# Mutations at the interface of a nanobody and an ABM domain protein

The target is an ABM domain-containing protein with the sequence: MKIFIRTFAAILTAMVITFPTMAFADSAYLEITLKIDSPDRGAAAGVYSKYKQPFLNEITGAKSKELLIREDDVQVLHGFSSLAEAEAYLSSELFNNDVVVGLKPYLKAAPEVRVYSVF

The binder is a 119-residue nanobody (VHH) that starts as: EVQLVESGGGLVQPGGSLTLSCAASGFIFSFYTMAWYRQAPGKKRELVAGIDDDGNTNYMDSVKGRFTISRDNAKNSVYLQMNSLRAEDTAVYYCAARGLFALPGSLYWGQGTLVTVSS

Modelled complex:
Amino acid sequence: MKIFIRTFAAILTAMVITFPTMAFADSAYLEITLKIDSPDRGAAAGVYSKYKQPFLNEITGAKSKELLIREDDVQVLHGFSSLAEAEAYLSSELFNNDVVVGLKPYLKAAPEVRVYSVF
Amino acid sequence: EVQLVESGGGLVQPGGSLTLSCAASGFIFSFYTMAWYRQAPGKKRELVAGIDDDGNTNYMDSVKGRFTISRDNAKNSVYLQMNSLRAEDTAVYYCAARGLFALPGSLYWGQGTLVTVSS
């Protein structure tokens, strides 16, 4: 006759709430500003739309992606968890083999590329 | 990994000619601006010639008409044909590359090749 003793150990773990002092200092934005002629704006917006979800799903640290529009230019504003991850995106296969390849036909001037840390 | 490998440097008589070559790998070559820089002993590194992704060229004033930059996208290579060489052209020549979406001041550099113009 096998006797099974069930021991229930209640583990009470005290949750230590720590607030990282630098969490917001690591957040970053990548701005890419493009000069796109009016007839090409629809096609260029199509590239943005096609790769928005792949960016958010596949790129480490990706938090947001928005297309900003004015008369003179358009801007893709990318939110990241860190400056290092924003910079790493520029070397990624998704950016270089898909996004850049898709945008190249519509570029009329050198893109403006900037990164910002969030205060 | 981006690599730029220069070749073709050496010793040449005044009035002579050399062809420098730069073999590139690790990026979509046809999307990059390529350039030659030079640095003579005790001087700042200076832009000699550039060629953009559309094939448009620019030259420093002192080399216009003597030097020709060219690219062969099928061979991932950029060349500098140097004619009518002068003692003042003595320098280490560097191949440089800039991506279409590069951050400001972000260049890839080769190791350099020495050109000596001397009797």
């Amino acid at each position: 006759m096998k006797i099974f003793i069930r021991t229930f150990a209640a583990i009470l773990t005290a949750m230590v709430i720590t607030f990282p002092t630098m969490a917001f200092a690591d957040s970053a934005y990548l701005e890419i500003t493009l000069k796109i002629d009016s007839p090409d704006r629809g096609a260029a917006a199509g590239v943005y739309s096609k790769y928005k979800q792949p960016f958010l799903n596949e790129i480490t640290g990706a938090k947001s992606k928005e297309l900003l529009i004015r008369e003179d230019d358009v801007q893709v504003l990318h939110g990241f968890s860190s400056l290092a991850e924003a910079e790493a995106y520029l070397s990624s296969e998704l950016f270089n083999n898909d996004v850049v390849v898709g945008l190249k036909p519509y570029l009329k001037a050198a893109p403006e590329v900037r990164v910002y840390s969030v205060f | 990994e981006v690599q730029l490998v220069e070749s073709g440097g050496g010793l040449v008589q005044p009035g002579g000619s050399l062809t420098l070559s730069c073999a590139a790998s690790g990026f979509i070559f046809s999307f990059y601006t390529m350039a030659w820089y030079r640095q003579a002993p005790g001087k700042k590194r200076e832009l000699v010639a550039g060629i953009d992704d559309d094939g448009n060229t620019n030259y420093m004033d002192s080399v216009k008409g003597r030097f020709t930059i060219s690219r062969d996208n099928a061979k991932n290579s950029v060349y500098l044909q140097m004619n009518s060489l002068r003692a003042e052209d003595t320098a280490v020549y560097y191949c440089a590359a800039r991506g279409l979406f590069a951050l400001p001041g972000s260049l890839y550099w080769g190791q350099g090749t020495l050109v000596t113009v001397s009797s």

Residues are numbered sequentially along each chain, not by an antibody scheme. The site on the target combines helical residues from E87 to K104, strand residues I32, L34 and V113 to V115, and loop residues L107, A110 and P111. All structures and outcomes here are computed predictions, plausible but unverified by measurement.

In the starting design, F101 of the binder's CDR3 sits among target I32, L34, F95, V100, L107, P111 and V113, while binder L103 lies against target E87, L90 and V113 to V115. F31 of CDR1 covers target V100, V101 and K104. That lysine also meets binder L100 and forms a salt bridge with D53 of CDR2.

## CDR1, CDR2 and the surface around target K104

The first candidate, F29S, improves predicted affinity for the target. F29 in CDR1 has no stable target contact, whereas the serine grazes target N96 and V100. Binder I28 now packs against target N96, and binder D54 gains a salt bridge to target K104, so the benefit may come from the loops settling differently. F29S is carried forward.

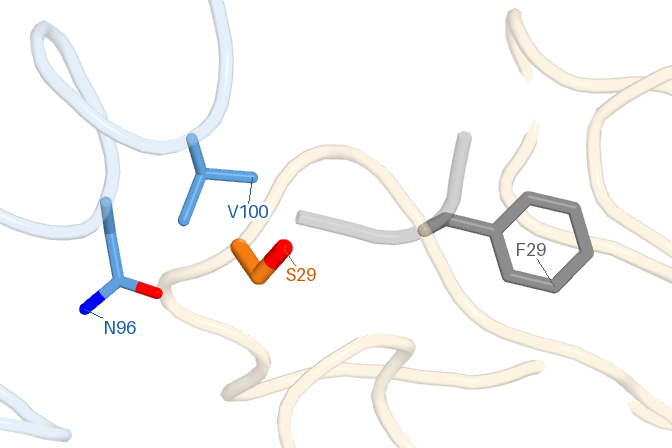
F29S near target N96 and V100, with the old binder laid onto the new pose, the old side chain in gray, the new one in orange and target residues in blue. Here and below, any dashes link polar atoms that lie close in one sampled model; the discussion ignores those that don't recur across predictions.

It seems from the model that S29V/D54N/L100Y binds far less strongly than the best design so far. No reliable complex is predicted. D54N removes a charge that pairs with target K104, and L100Y puts a larger ring where leucine meets target K104 and P111. Either could be costly, but neither is separated from S29V.

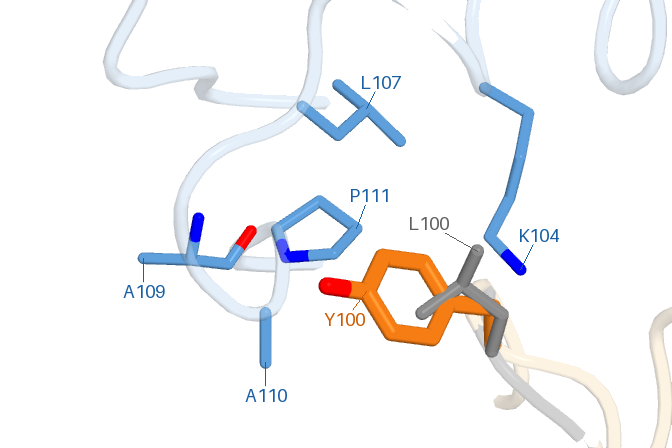
L100Y with target K104, L107, A109, A110 and P111.

When introduced into this binder, F31W/D53E/P104R severely impairs predicted binding. The model cannot place the binder with confidence. Binder F31 and D53, both partners of target K104, grow larger, and a long cationic side chain replaces the CDR3 proline that brushes target V113. Crowding is plausible, though its source is unresolved.

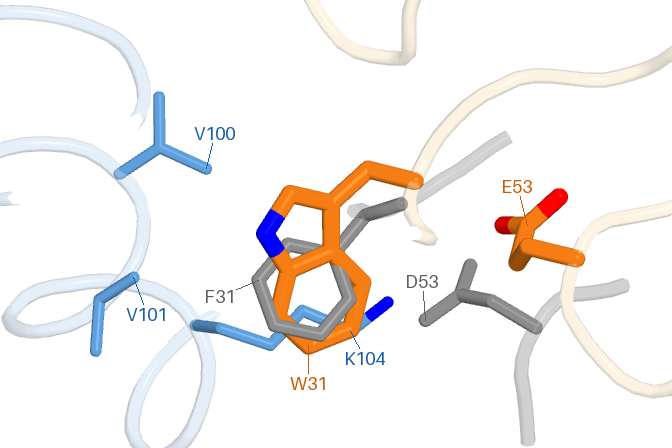
F31W and D53E with target V100, V101 and K104.

S29R/A102S/P104G, applied to this binder, is predicted to yield a looser complex. R29 hydrogen-bonds to target N97, G104 forms a backbone-to-backbone hydrogen bond with target V113, and S102 keeps alanine's marginal contact with that valine. Binder F27, S30 and Y32 also gain contacts. However, binder I28 leaves target N96 and binder F31 leaves target V100 and V101, suggesting that the additions do not repay the lost packing.

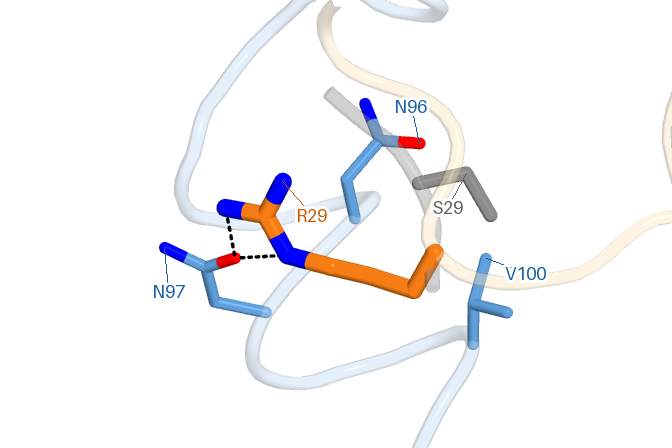
S29R with target N96, N97 and V100.

The F31V candidate is expected to bind less avidly than the best design so far. Valine is hydrophobic but apparently too short to reach target V100, V101 and K104 as the phenyl ring does. Binder F27, S29 and S30 find new contacts, while binder I28 loses target N96 and binder D54 loses its salt bridge.

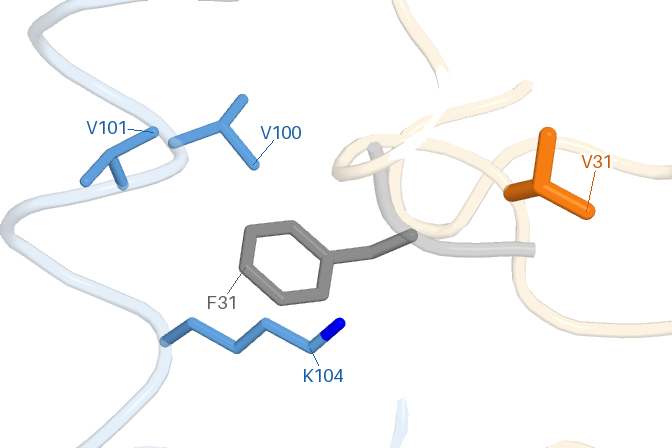
F31V with target V100, V101 and K104.

When D53E is modeled alone, the complex is destabilized. The charge is conserved, yet the salt bridge to target K104 fades to a glancing contact. The extra methylene may shift the binder: its F27, Y32 and L100 gain contacts, but its I28 comes off target N96 and its F31 off target V100 and V101.

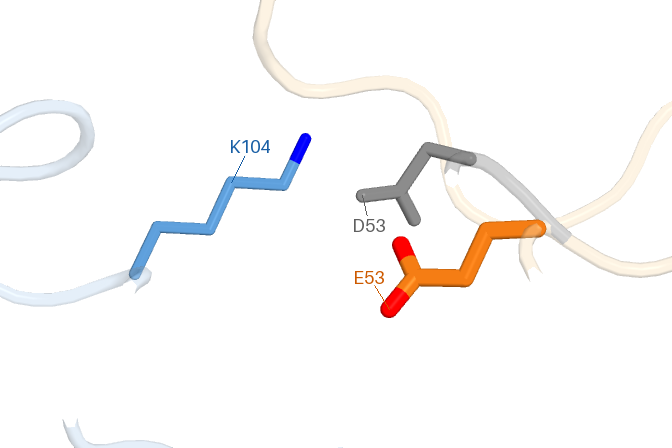
D53E with target K104.

## Hydrophobic side chains of CDR3 and CDR1

D53E/F101A/L103Y greatly weakens predicted affinity. No convincing binding mode remains. On top of the unfavorable D53E, the candidate removes the ring from the target's hydrophobic pocket and puts a bulkier tyrosine where leucine rests on target L90 and V113 to V115. The share of each mutation is unknown.

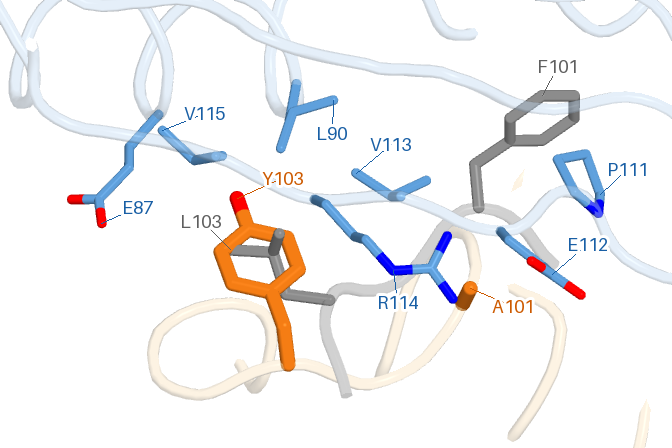
F101A and L103Y with target E87, L90 and P111 to V115.

In the model, I28T appears to bind far less strongly than the best design so far. Isoleucine in CDR1 rests against target S91 and N96, and with the smaller, more polar threonine the binder has no dependable placement. With the rest of the binder as it stands, this packing may be a necessary support.

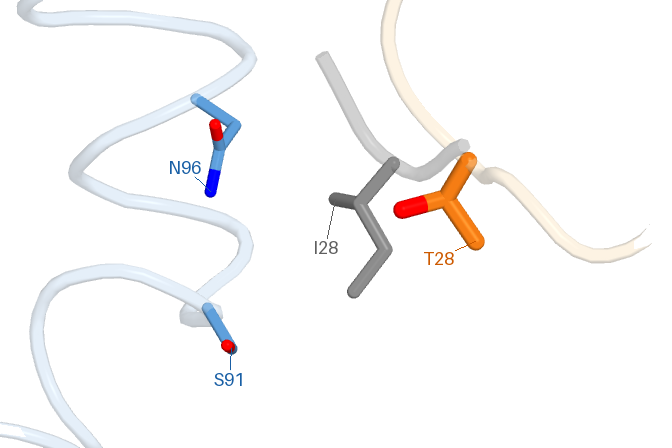
I28T, laid onto the earlier design's pose, with target S91 and N96.

Introducing F101R is predicted to impair binding severely. Phenylalanine occupies the pocket lined by target I32, L34, F95 and their nonpolar neighbors, and arginine gives no reliable complex. Burying a charge there without a counter-charge is probably too costly.

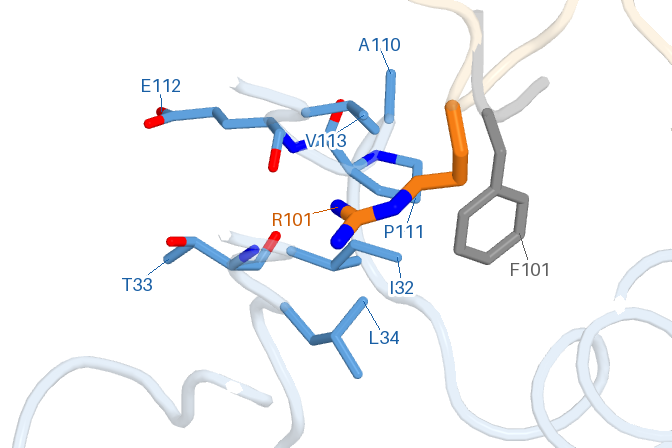
F101R, laid onto the earlier design's pose, with target I32 to L34 and A110 to V113.

I28N/F101A/A102G yields a much looser binder in the prediction. Its position on the target is uncertain. Each mutation removes nonpolar surface, respectively beside target S91 and N96, in the pocket and near target V113, so the losses may compound.

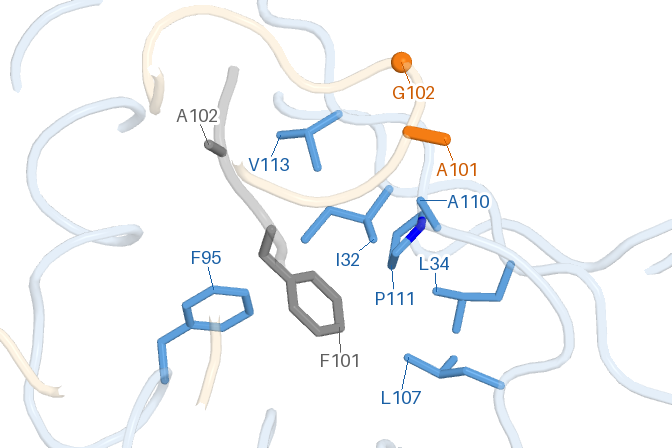
F101A and A102G, laid onto the earlier design's pose, with target I32, L34, F95, L107, A110, P111 and V113.

The F31E candidate is expected to bind far less avidly than the best design so far. No credible complex forms. Glutamate could in principle pair with target K104, but it is presumably a poor replacement for the ring over target V100 and V101.

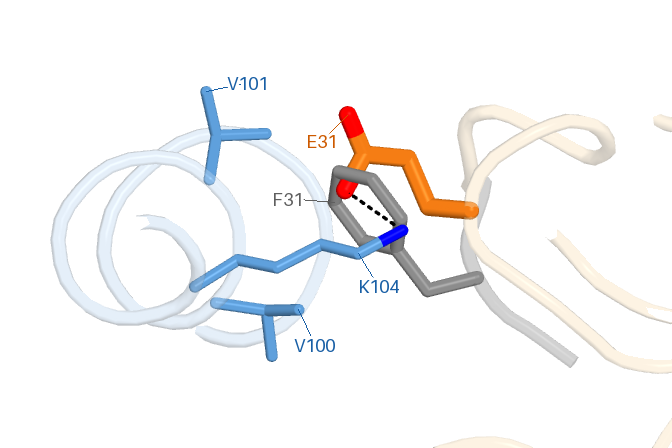
F31E with target V100, V101 and K104.

## CDR3 and its surroundings

When L103I is modeled, the complex is destabilized. Binder L103 spans target L90, V113, R114 and V115, whereas isoleucine retains only L90 and V115. The two side chains are isomers, so the loss probably reflects shape, with branching nearer the backbone fitting the strand less well.

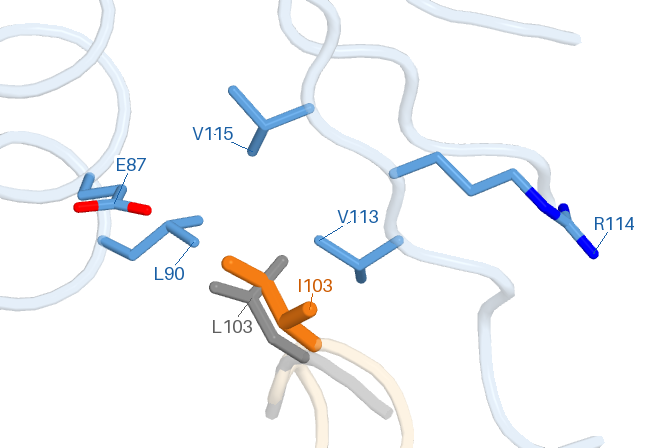
L103I with target E87, L90, V113, R114 and V115.

G99K improves predicted affinity. Glycine makes no lasting target contact, and lysine only skims target S91, which hardly explains the gain. A side chain here might restrict the flexibility of CDR3. G99K joins F29S in the best design so far.

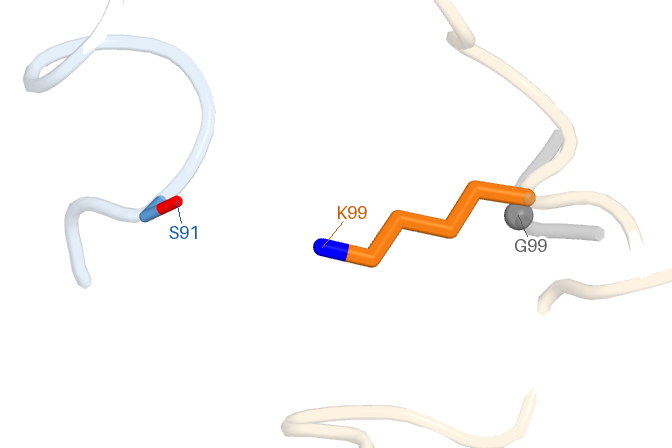
G99K with target S91.

It seems from the model that A102S binds about as strongly as the best design so far. Alanine and serine both just reach target V113, so the added hydroxyl appears to be tolerated without contributing. The mutation is not kept.

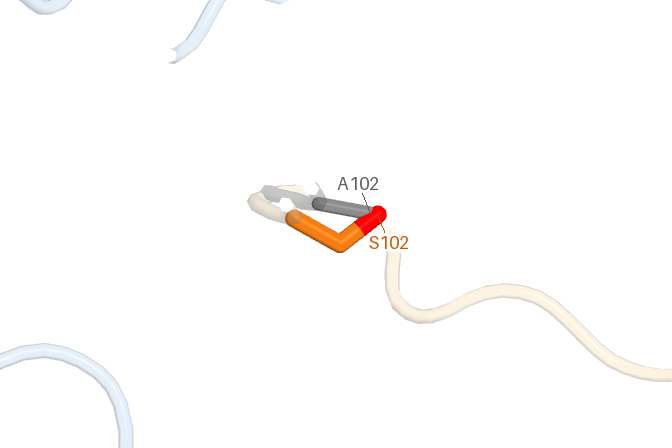
A102S, with no target residue close enough to be drawn.

When introduced into this binder, S29F/N58D/K99G impairs predicted binding. It reverses both retained mutations and alters CDR2 position 58, which has no stable target contact before or after. The light touch on target S91 disappears, as do the contacts of binder I28 with target N96, binder D54 with target K104, and binder F101 with target L103. The reversions could account for this, leaving the effect of N58D unknown.

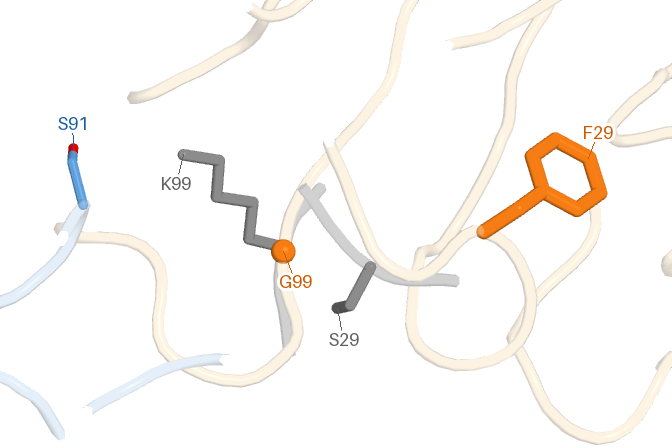
K99G and S29F with target S91.

F101H, applied to this binder, yields a far looser predicted complex. The model no longer settles on a binding mode. Histidine keeps a flat ring but is smaller and more polar, which suggests that the pocket around target I32, L34 and F95 needs hydrophobic bulk as well as ring shape.

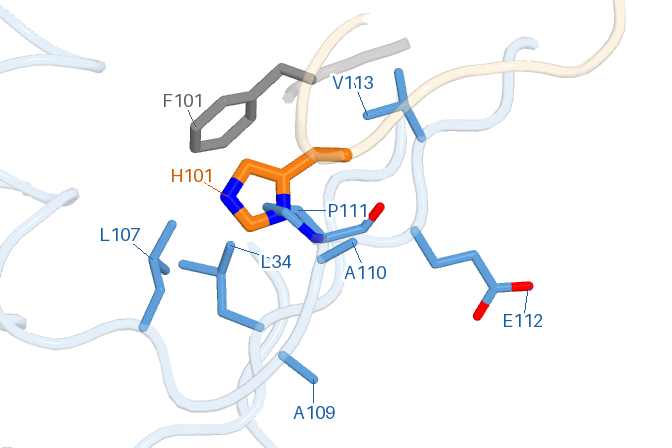
F101H, laid onto the earlier design's pose, with target L34, L107 and A109 to V113.

The A102V candidate is expected to bind far less avidly than the best design so far. It has no trustworthy placement, a result that alanine's faint contact with target V113 does not explain. Since serine is tolerated, the larger, β-branched valine may distort the loop between binder F101 and L103.

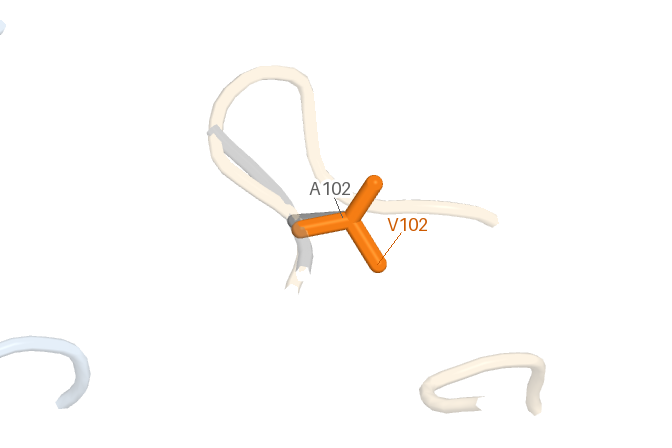
A102V, with no target residue near enough to be shown.

## CDR1 and CDR3 in combination

When Y32I/K99P/A102S is modeled, the stability of the complex is essentially unaffected. I32 brushes target A110 where tyrosine had no stable contact, P99 gives up the touch on target S91, and S102 stays near target V113. Binder F31 loses its packing on target V100, V101 and K104, while binder F27 gains target S92, E93 and N96, possibly in compensation. These mutations are not kept.

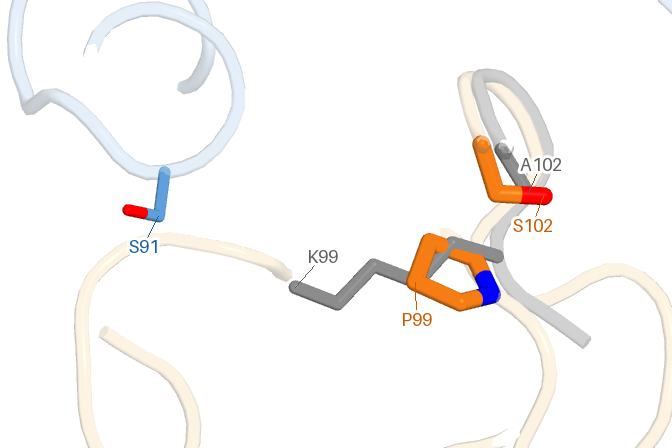
A102S and K99P with target S91.

I28T/S30K/P104G improves predicted affinity. T28 only grazes target S91 and N96, where isoleucine packed against N96, but K30 lies across target N97 and V101, which serine did not steadily reach. G104 turns proline's light contact with target V113 into a backbone-to-backbone hydrogen bond, plausibly because glycine is flexible and has the amide hydrogen that proline lacks. I28T alone was strongly unfavorable in an earlier background, so these contacts or K99 may offset it. No single mutation can be credited, and all three are carried forward.

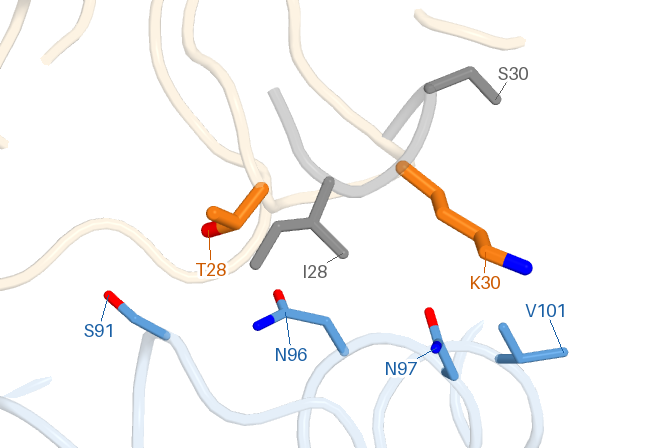
I28T and S30K with target S91, N96, N97 and V101.

## The whole interface

The best design overall carries I28T/F29S/S30K/G99K/P104G. It is predicted to bind far better than the starting design, with moderate confidence in the modeled interface.

Its sequence is: EVQLVESGGGLVQPGGSLTLSCAASGFTSKFYTMAWYRQAPGKKRELVAGIDDDGNTNYMDSVKGRFTISRDNAKNSVYLQMNSLRAEDTAVYYCAARKLFALGGSLYWGQGTLVTVSS

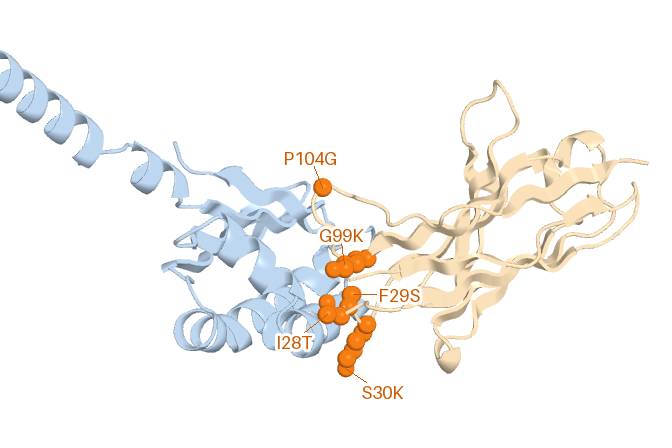
The final complex, with the target in pale blue, the binder in pale orange and side chains that differ from the start as orange spheres.

The predictions favor a hydrophobic core supplied by CDR3: phenylalanine at binder position 101 in the pocket, leucine at 103 against target L90 and the strand, and a small alanine or serine between them. Binder L100 extends this surface over target K104, L107 and P111. On the helical side, they favor phenylalanine at binder position 31 and an aspartate paired with target K104, a role that binder D54 fills in the final design. At the binder's periphery, they favor serine at 29, lysine at 99, and the combination of T28, K30 and G104, which reaches target N97, V101 and the V113 backbone.

The predictions disfavor polar or charged residues at binder position 101, valine or glutamate at 31, valine at 102, isoleucine at 103, glutamate at 53, and threonine at 28 without accompanying changes. Even conservative substitutions can weaken predicted binding here, so side-chain length and branching need to match the site as well as charge and hydrophobicity do.